A protein surface that mixes greasy side chains, charges and exposed backbone poses an awkward chemical problem: a binder has to cover the nonpolar parts without stranding polar groups away from water. Our site is such a surface, on the helicase C-terminal domain of TGBp1, the movement and silencing protein of Potato virus X. The binder is an antibody Fv, made of a heavy and a light variable domain.

The target sequence is: ETSFRVPRKVADLIAGCGFDFETNSQEEGHLEITGIFKGPLLGKVIAIDEESETTLSRHGVEFVKPCQVTGLELKVVTIVSAAPIEEIGQSTAFYNAITRSKGLTYVRAGT

The starting design is: VH: EVQLVQSGAEVKKPGSSVKVSCKASGGNSRNHLISWVRQAPGQGLEWMGVILLFVEDENYAQKFQGRVTITADESTSTAYMELSSLRSEDTAVYYCARGGFSGSYLDYWGQGTLVTVSS VL: NFMLTQPHSVSESPGKTVTISCTRSSGSINDDWVQWYQQRPGSAPTTVIYEDSKRPSGVPDRFSGSIDSSSNSASLTISGLKTEDEADYYCQSNPFFGPNLVFGGGTKLTVL

In silico complex, binder last:
Amino acid sequence: ETSFRVPRKVADLIAGCGFDFETNSQEEGHLEITGIFKGPLLGKVIAIDEESETTLSRHGVEFVKPCQVTGLELKVVTIVSAAPIEEIGQSTAFYNAITRSKGLTYVRAGT
Amino acid sequence: EVQLVQSGAEVKKPGSSVKVSCKASGGNSRNHLISWVRQAPGQGLEWMGVILLFVEDENYAQKFQGRVTITADESTSTAYMELSSLRSEDTAVYYCARGGFSGSYLDYWGQGTLVTVSS
Amino acid sequence: NFMLTQPHSVSESPGKTVTISCTRSSGSINDDWVQWYQQRPGSAPTTVIYEDSKRPSGVPDRFSGSIDSSSNSASLTISGLKTEDEADYYCQSNPFFGPNLVFGGGTKLTVL
């Protein structure tokens, strides 16, 4: 699958997770992966599992699910998961969320 | 190498507004987060708010909500902080500072802008 | 919604070691990273420690940061004190997930 919008750093992560994905975008973008609790939540916050939804709700943080942003193009996304990056990279929810990004991408993942 | 250069000192009357600029220059930095922090004479640092320049997404400390407006001009790499309804206790040095990539800390600070509010 | 409490002042002789504490009032000191800033008189702050214990380029290794979970605090330790270290020092952390920065009240370090 080839994108004209997904930044190169995001495309590389997606390909490294085993999806067949390329981009023709000239934007390198920014991608940062940290623990679920370290750092602020920037841009559109997308929760990709039930545990992260519960955690964000408990702290009064607004978020959406991947289905609520299907087809959108987002300049800044933060993806939140309780699972470690190795596990979330295999999920369709993660793929659908991270491919919304056209600029800055933050992944908050479990350890 | 990265520099944040702020506009010059200002003297203002109570009830007026002030707008301080902060221009990022130098380096290869894409300036993504700019925080504004003030310091009253002899006092500590007080966070006022932040803007994410790329999308002009901003957040303010509750104390300043409704009086502060933070904006940006991405084409000039410049952030602005406007504080309205000025009072004498708003006399302070106002700093802009760039957030690090994680957004949790400040890695470069502007030189500060003294705003004096007196009648 | 928490405060970071620092001693108002500390002093120590050149060549010695000083530790400045930063105690979090509610929640855990481990909820997010702690930073330390140095501010010399008349100057803007500069970052000396970020993400609990990391030093920016150019900051000497005699500056170190640590976390003590049992006392719910962070510490900045400066060894081999020099007169140039005389400054105000601020710790800073964040509420859980928030973009807000919370600063400690500051500590004046005097090098006698």
């Amino acid at each position: 699958e080839t994108s004209f919008r997904v930044p190169r750093k995001v495309a590389d992560l997606i390909a490294g997770c085993g999806f067949d994905f390329e981009t023709n975008s000239q934007e390198e973008g920014h991608l940062e992966i940290t623990g679920i609790f370290k750092g602020p939540l920037l841009g559109k916050v997308i929760a990709i599992d039930e545990e992260s939804e519960t955690t964000l709700s408990r702290h009064g943080v607004e978020f959406v699910k991947p289905c609520q942003v299907t087809g959108l193009e987002l300049k800044v996304v933060t993806i939140v998961s309780a699972a470690p990056i190795e596990e979330i990279g295999q999920s369709t929810a993660f793929y659908n969320a991270i491919t919304r990004s056209k600029g800055l991408t933050y992944v908050r993942a479990g350890t | 190498e990265v520099q944040l250069v702020q506009s010059g000192a200002e003297v203002k009357k109570p009830g007026s507004s002030v707008k301080v600029s902060c221009k990022a220059s130098g380096g290869n930095s894409r300036n993504h987060l700019i925080s504004w922090v003030r310091q009253a004479p002899g006092q500590g640092l007080e966070w006022m708010g932040v803007i994410l320049l790329f999308v002009e997404d901003e957040n303010y400390a509750q104390k300043f909500q409704g009086r502060v407006t933070i904006t940006a001009d991405e084409s000039t790499s410049t952030a602005y902080m406007e504080l309205s309804s000025l009072r004498s206790e708003d006399t302070a040095v106002y700093y802009c500072a760039r957030g690090g990539f994680s957004g949790s800390y400040l890695d470069y600070w502007g030189q500060g802008t003294l705003v004096t509010v007196s009648s | 919604n928490f405060m970071l409490t620092q001693p108002h002042s500390v002093s120590e002789s050149p060549g010695k070691t000083v530790t400045i504490s930063c105690t979090r009032s509610s929640g855990s000191i481990n909820d997010d990273w702690v930073q330390w800033y140095q501010q010399r008189p008349g100057s803007a702050p500069t970052t000396v420690i970020y993400e609990d214990s990391k030093r920016p380029s150019g900051v000497p290794d005699r500056f170190s940061g640590s976390i003590d979970s049992s006392s719910n605090s962070a510490s900045l330790t400066i060894s081999g004190l020099k007169t140039e270290d005389e400054a105000d020092y601020y710790c800073q952390s964040n509420p859980f997930f928030g973009p807000n920065l919370v600063f400690g009240g500051g500590t004046k370090l005097t090098v006698l």

All structures and outcomes here are computed, not measured, with each effect coming from a comparison of predicted interfaces. Each mutant is made from the best design so far, called the template, and judged against it. Binder residues are marked heavy or light and numbered sequentially along each chain, with no antibody numbering scheme.

What happens to affinity when light Asn94→Trp is introduced? Predicted affinity falls, and the template stays. This CDR-L3 asparagine has no steady target contact to lose, and the mutant cannot be placed reliably. The big indole ring may be hard to accommodate, but the contacts offer no explanation.

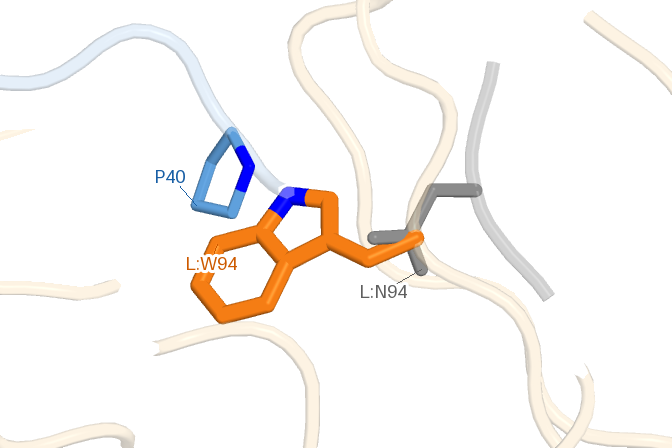
Light Asn94→Trp beside target Pro40, with the old side chain in gray, the new one in orange and the target in blue. Each close-up shows one of several predicted models, with close polar atoms joined by dashes; only those that persist from model to model count as bonds in the text.

Is binding up, down or flat after light Phe97→Leu? Flat, by prediction, so the phenylalanine stays. From CDR-L3 it nestles among target Phe37, Leu41, Thr55, Leu56, His59 and Val61, while its backbone hydrogen-bonds to that of Leu41. The leucine's position is uncertain, though another hydrophobic side chain plausibly suits this largely nonpolar pocket.

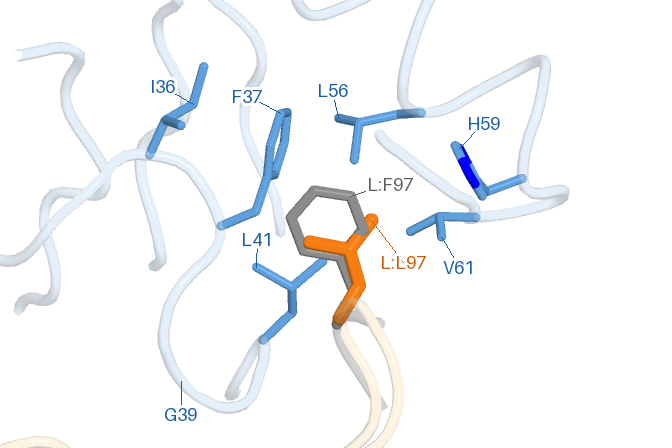
Light Phe97→Leu among target residues including Phe37, Leu41, Leu56 and His59.

Does light Phe97→Arg damage binding? It does: modelled binding suffers, and the edit is dropped. Again there is no trustworthy geometry for the mutant. A reasonable inference is that the pocket around the phenylalanine cannot repay the cost of stripping water from a charged group.

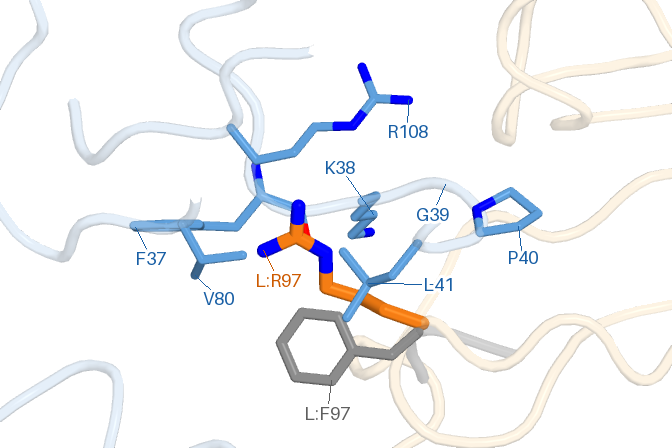
Light Phe97→Arg with target residues including Phe37, Lys38 and Leu41.

What's the verdict on heavy Phe101→Arg? Favorable: binding is predicted to strengthen, and this mutant becomes the template. The CDR-H3 phenylalanine lies against His30 and Glu32 on a target strand, whereas arginine forms a salt bridge with Glu32. A positive charge probably suits that acidic neighbor better than a nonpolar ring does. Elsewhere, light Phe97 loses touch with target Val61.

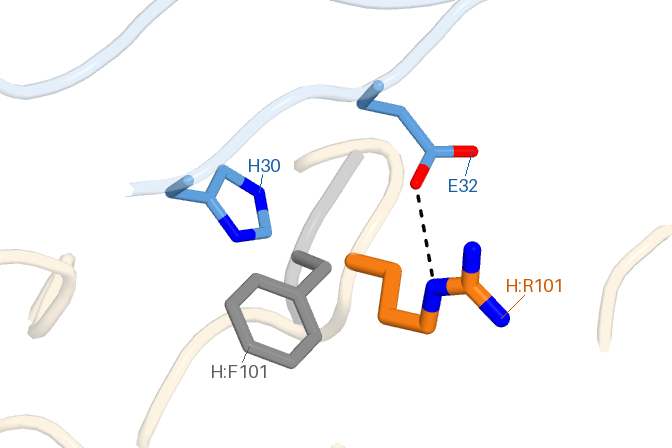
Heavy Phe101→Arg beside target His30 and Glu32.

How does affinity respond to heavy Ser104→Tyr together with light Phe96→Pro? It probably falls in the prediction, and neither edit is kept. The CDR-H3 serine only grazes target Gly39 and Pro40, while tyrosine covers both, plus Lys38. In CDR-L3, proline keeps the phenylalanine's contact with target Phe37 but gives up His59. Hydrogen bonds also appear elsewhere, so the contacts do not readily explain a decline.

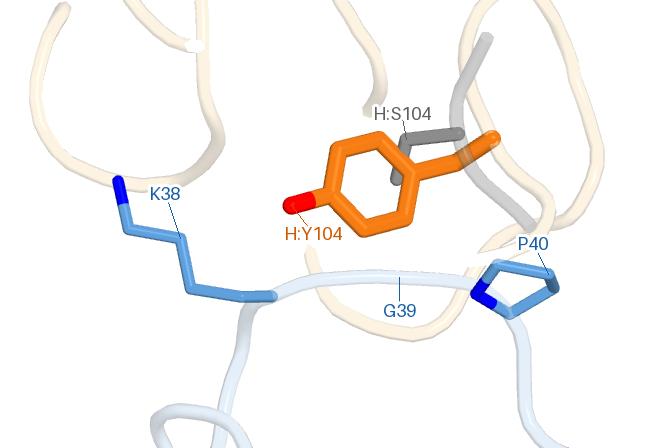
Heavy Ser104→Tyr beside target Lys38, Gly39 and Pro40.

Up, down or flat: where does binding go with heavy Phe54→Val and light Trp33→Phe? It computes as flat, leaving the template unchanged. In CDR-H2, valine retains target Leu104 but no longer reaches Lys75 or Val76. The smaller light-chain ring keeps target Lys38 and lets go of Thr34. The lost contacts may be dispensable, or offset as light Phe97 regains target Val61.

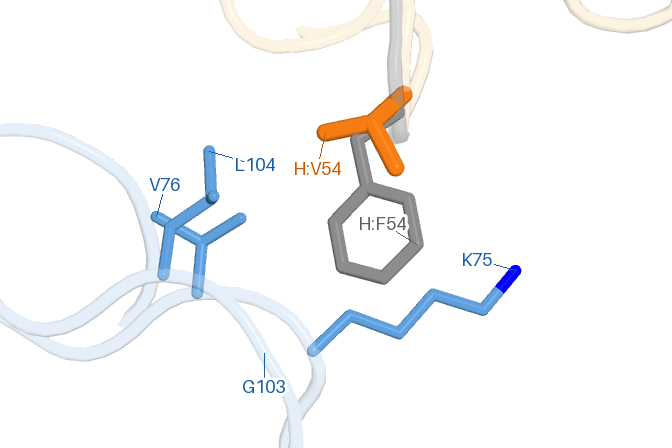
Heavy Phe54→Val with target Lys75, Val76, Gly103 and Leu104.

Is binding harmed by heavy Asn31→Ile plus heavy Arg101→Lys? It isn't: predicted binding is stable, and the template stands. Isoleucine in CDR-H1 adds target His30 to the asparagine's contact with Leu104. Lysine still lies against target Glu32, but without the salt bridge. Both edits could be neutral, or extra packing could balance a weaker charge interaction.

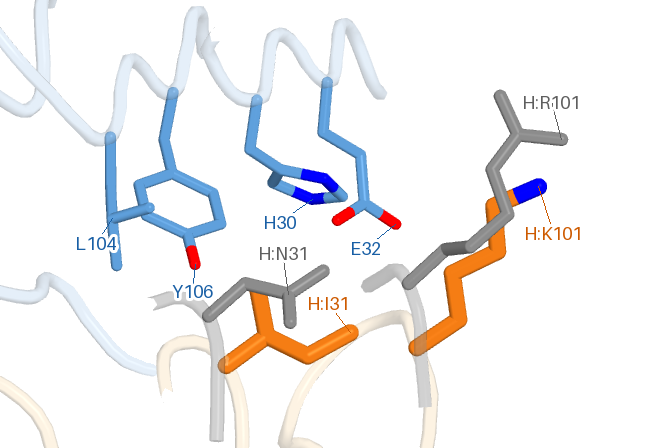
Heavy Asn31→Ile and Arg101→Lys with target His30, Glu32, Leu104 and Tyr106.

What's the call on heavy Arg30→Ser with light Phe97→Asn? Probably unfavorable: modelled binding looks weaker, and the pair is set aside. Serine gives up a CDR-H1 salt bridge to target Glu27. Asparagine hydrogen-bonds to the backbone of target His59 and touches Val61, but loses the ring's packing against Phe37 and Leu41. Either loss could be responsible.

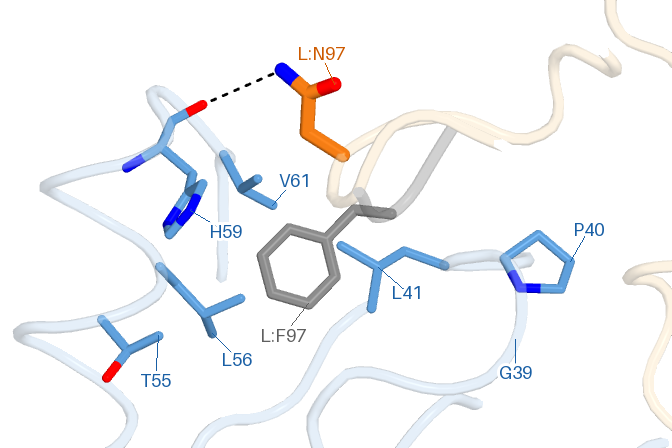
Light Phe97→Asn among target residues including Leu41, His59 and Val61.

What happens to affinity with heavy Ser104→Tyr alone? Predicted affinity falls sharply, so serine remains. Its glancing contact with target Gly39 and Pro40 gives way to a model too uncertain to interpret. The same edit fares less badly alongside light Phe96→Pro, hinting that room for tyrosine depends on the neighboring loops.

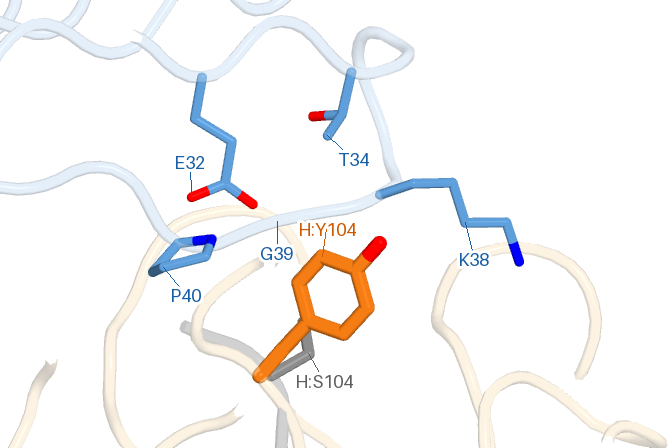
Heavy Ser104→Tyr with target Glu32, Thr34, Lys38, Gly39 and Pro40.

Do heavy Ser29→Phe and light Asp32→Phe send binding up, send it down or leave it flat? Up, by prediction, and both join the template. Heavy position 29 has no steady target contact before or after. In CDR-L1, the aspartate rests on target Lys38 and hydrogen-bonds to the Gly39 backbone; its replacement packs against Phe37 and bonds to Lys38 through its own backbone.

Heavy Ser104 and light Trp33 also gain hydrogen bonds to the backbone of target Lys38. A closer fit around this loop is a plausible explanation, although the two edits cannot be separated.

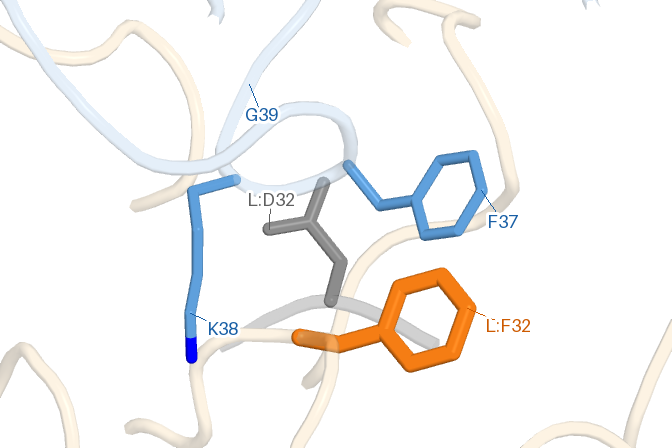
Light Asp32→Phe beside target Phe37, Lys38 and Gly39.

On this template, does heavy Ser104→Tyr with light Phe96→Pro hurt binding? It doesn't: computed binding improves slightly, and both are carried forward. Tyrosine trades the serine's hydrogen bond to the target Lys38 backbone for one to the Gly39 backbone, and lies along Lys38, Gly39 and Pro40. Proline now preserves contact with both target Phe37 and His59, though heavy Arg101 loses its salt bridge. The preceding pair of edits seems to have changed how this pair fits.

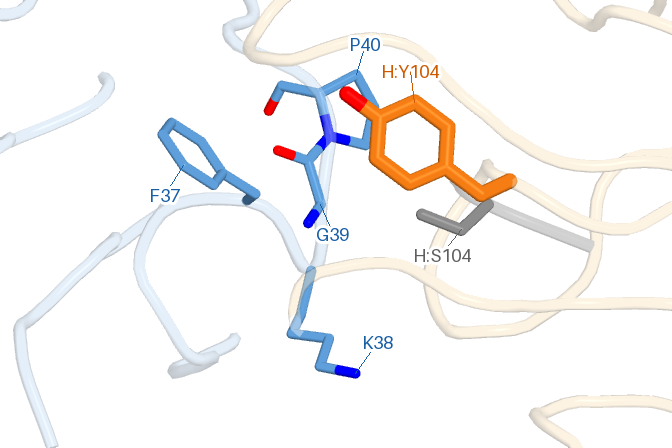
Heavy Ser104→Tyr along target Phe37, Lys38, Gly39 and Pro40.

What's the binding verdict on light Asp31→Ala? Indifferent: no real change is predicted, and aspartate stays. It leans on target Phe37 from CDR-L1, whereas alanine only brushes Phe37 and Lys38. The carboxylate apparently contributes little here.

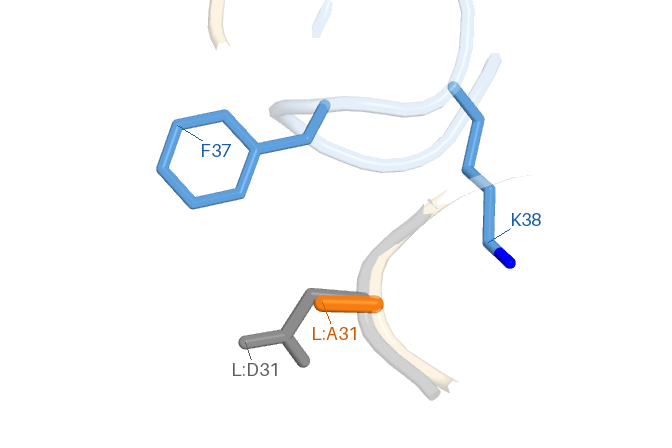
Light Asp31→Ala beside target Phe37 and Lys38.

What does light Phe97→Asn do to affinity on its own? Predicted affinity drops steeply, and the edit is rejected. In this template the ring touches target Ile36, Phe37, Leu41, Thr55, Leu56, His59 and Val61, of which asparagine keeps only Val61. Heavy Leu52 and Phe54 also come away from target Val76. With leucine tolerated earlier and arginine not, the pocket appears to need nonpolar bulk.

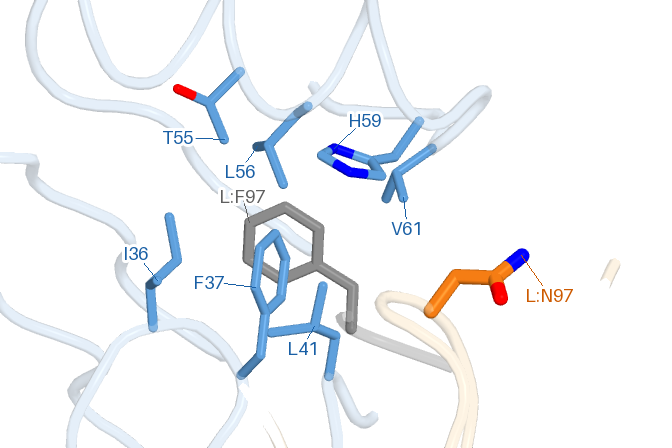
Light Phe97→Asn among target residues including Ile36, Phe37, Leu41 and Val61.

Is binding up, down or flat with heavy Asp57→Asn and light Asn94→Val? Down in the model, so the template holds. Heavy position 57, in CDR-H2, only skims the target near Gly43 in either form. Valine cannot make the light asparagine's side-chain hydrogen bond, which by now reaches the backbone of target Phe37, and light Phe32 loses its bond to Lys38. Those losses could explain the decline, but neither edit is tested alone.

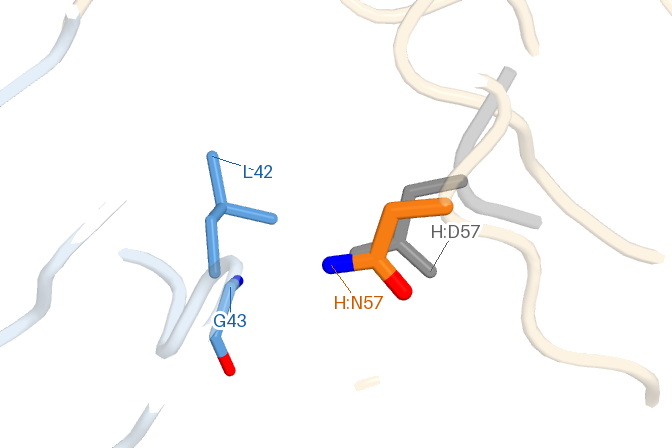
Heavy Asp57→Asn beside target Leu42 and Gly43.

Does light Gly98→Lys damage binding? It doesn't: predicted binding improves, and lysine enters the template. Both residues make only fleeting contact with target Pro40, so the contacts do not explain the gain. Replacing a flexible glycine might steady CDR-L3, or the added charge might act at a distance, but both ideas are conjecture.

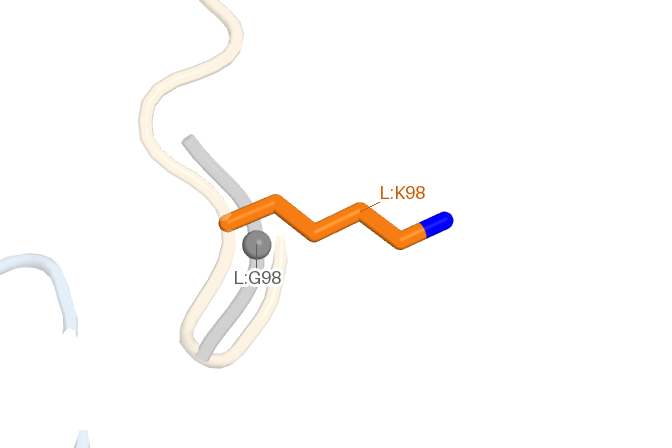
Light Gly98→Lys, with no target residue close enough to be drawn.

How should we judge light Asp31→Gln? As indifferent: computed binding hardly moves, and the template is unchanged. Glutamine rests against target Phe37 just as aspartate does. Together with the alanine mutant, this suggests a position with little preference for charge or length.

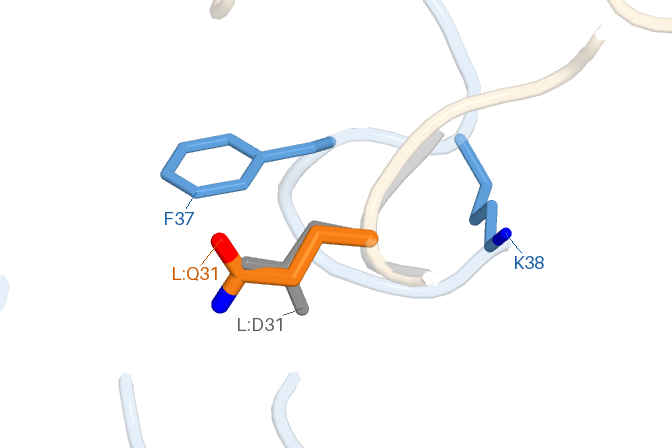
Light Asp31→Gln beside target Phe37 and Lys38.

What becomes of affinity after heavy Leu33→Gly? It is predicted to hold steady, and leucine is retained. This CDR-H1 side chain now just grazes target Pro40 and Leu42, and glycine makes no lasting contact. Heavy Arg30 loses its salt bridge, while heavy Phe54 reaches target Leu42 and CDR-H3 gains hydrogen bonds to target His30 and Glu32. Such shifts may cancel out.

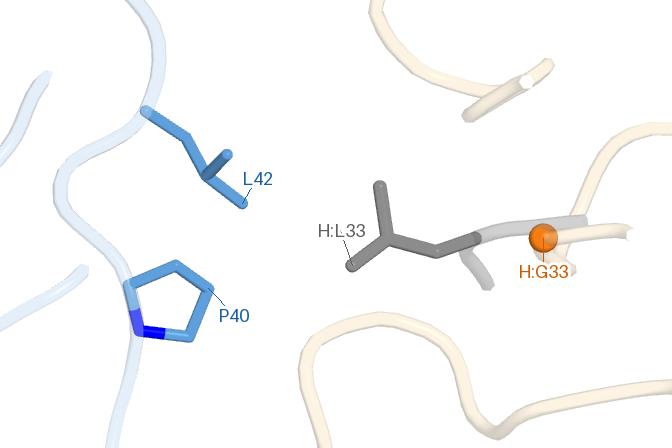
Heavy Leu33→Gly beside target Pro40 and Leu42.

Up, down or flat for heavy Arg30→Ser with light Phe32→Thr? Modelled binding goes down, and both edits are discarded. Serine forfeits the salt bridge to target Glu27. Threonine keeps the backbone hydrogen bond to target Lys38, which needs no particular side chain, but loses the packing against Phe37. Light Asp31 and Asn94 lose hold of that target residue too. The cost could arise in either chain.

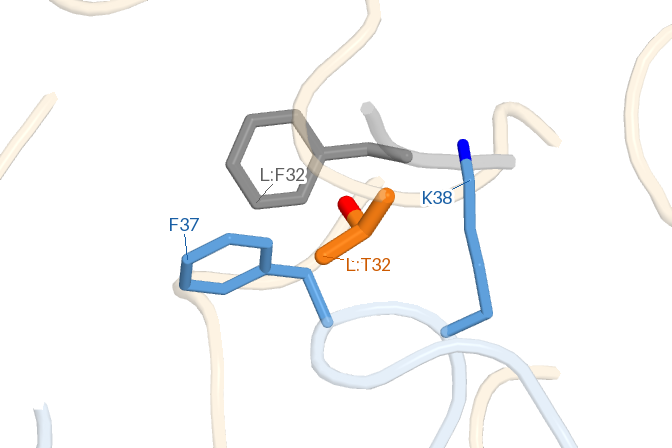
Light Phe32→Thr beside target Phe37 and Lys38.

Do light Trp33→His and light Pro96→Trp impair binding? They do: predicted binding suffers, and the template stays. At framework position 33, histidine still touches target Lys38 but lacks the tryptophan's hydrogen bond to its backbone. The new tryptophan at 96 meets target Phe37 and His59, as proline does, while light Phe32 and Asn94 lose their contacts with Phe37. Crowding, the missing bond or both may be at fault.

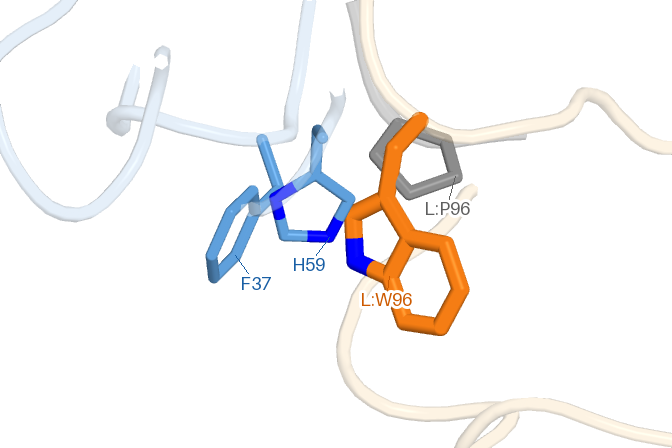
Light Pro96→Trp beside target Phe37 and His59.

The best design overall is therefore the template that emerges with light Gly98→Lys. It also carries heavy Ser29→Phe, Phe101→Arg and Ser104→Tyr, and light Asp32→Phe and Phe96→Pro. It is predicted to bind far better than the start, and its interface is modelled with confidence.

Its sequence is: VH: EVQLVQSGAEVKKPGSSVKVSCKASGGNFRNHLISWVRQAPGQGLEWMGVILLFVEDENYAQKFQGRVTITADESTSTAYMELSSLRSEDTAVYYCARGGRSGYYLDYWGQGTLVTVSS VL: NFMLTQPHSVSESPGKTVTISCTRSSGSINDFWVQWYQQRPGSAPTTVIYEDSKRPSGVPDRFSGSIDSSSNSASLTISGLKTEDEADYYCQSNPPFKPNLVFGGGTKLTVL

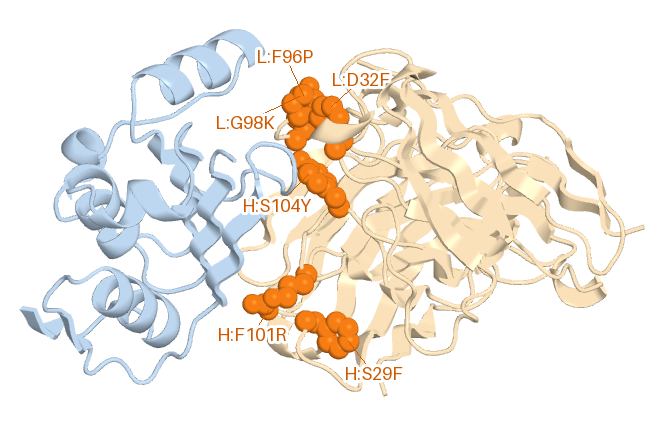
The whole final complex, with the target in pale blue, the binder in pale orange and the side chains that differ from the start as orange spheres.

So what does this target want from a binder? The predictions most clearly favor a sizeable hydrophobic side chain at light 97, in the pocket lined by target Phe37, Leu41, Leu56 and His59. Along the target loop from Phe37 to Pro40, they favor aromatic packing combined with hydrogen bonds to the backbone, supplied by light Phe32, Trp33 and Asn94 together with heavy Tyr104. That tyrosine is conditional: it is part of a gain only when paired with light Pro96, on a template already holding heavy Phe29 and light Phe32.

On the heavy side, the modelled interface sets nonpolar Leu52, Phe54 and Val55 against the patch formed by target Lys75, Val76 and Leu104, and pairs heavy Arg30 with target Glu27. Arginine is favored over phenylalanine at heavy 101, although its salt bridge does not survive into the final design. Lysine is favored over glycine at light 98, for reasons the contacts leave open. Light 31 and heavy 33 look forgiving.

The predictions argue against polar or charged residues at light 97 and against tryptophan at light 94. They also disfavor combinations that loosen the light chain's hold around target Phe37 and Lys38, and any large ring added near that loop is best judged together with its neighbors.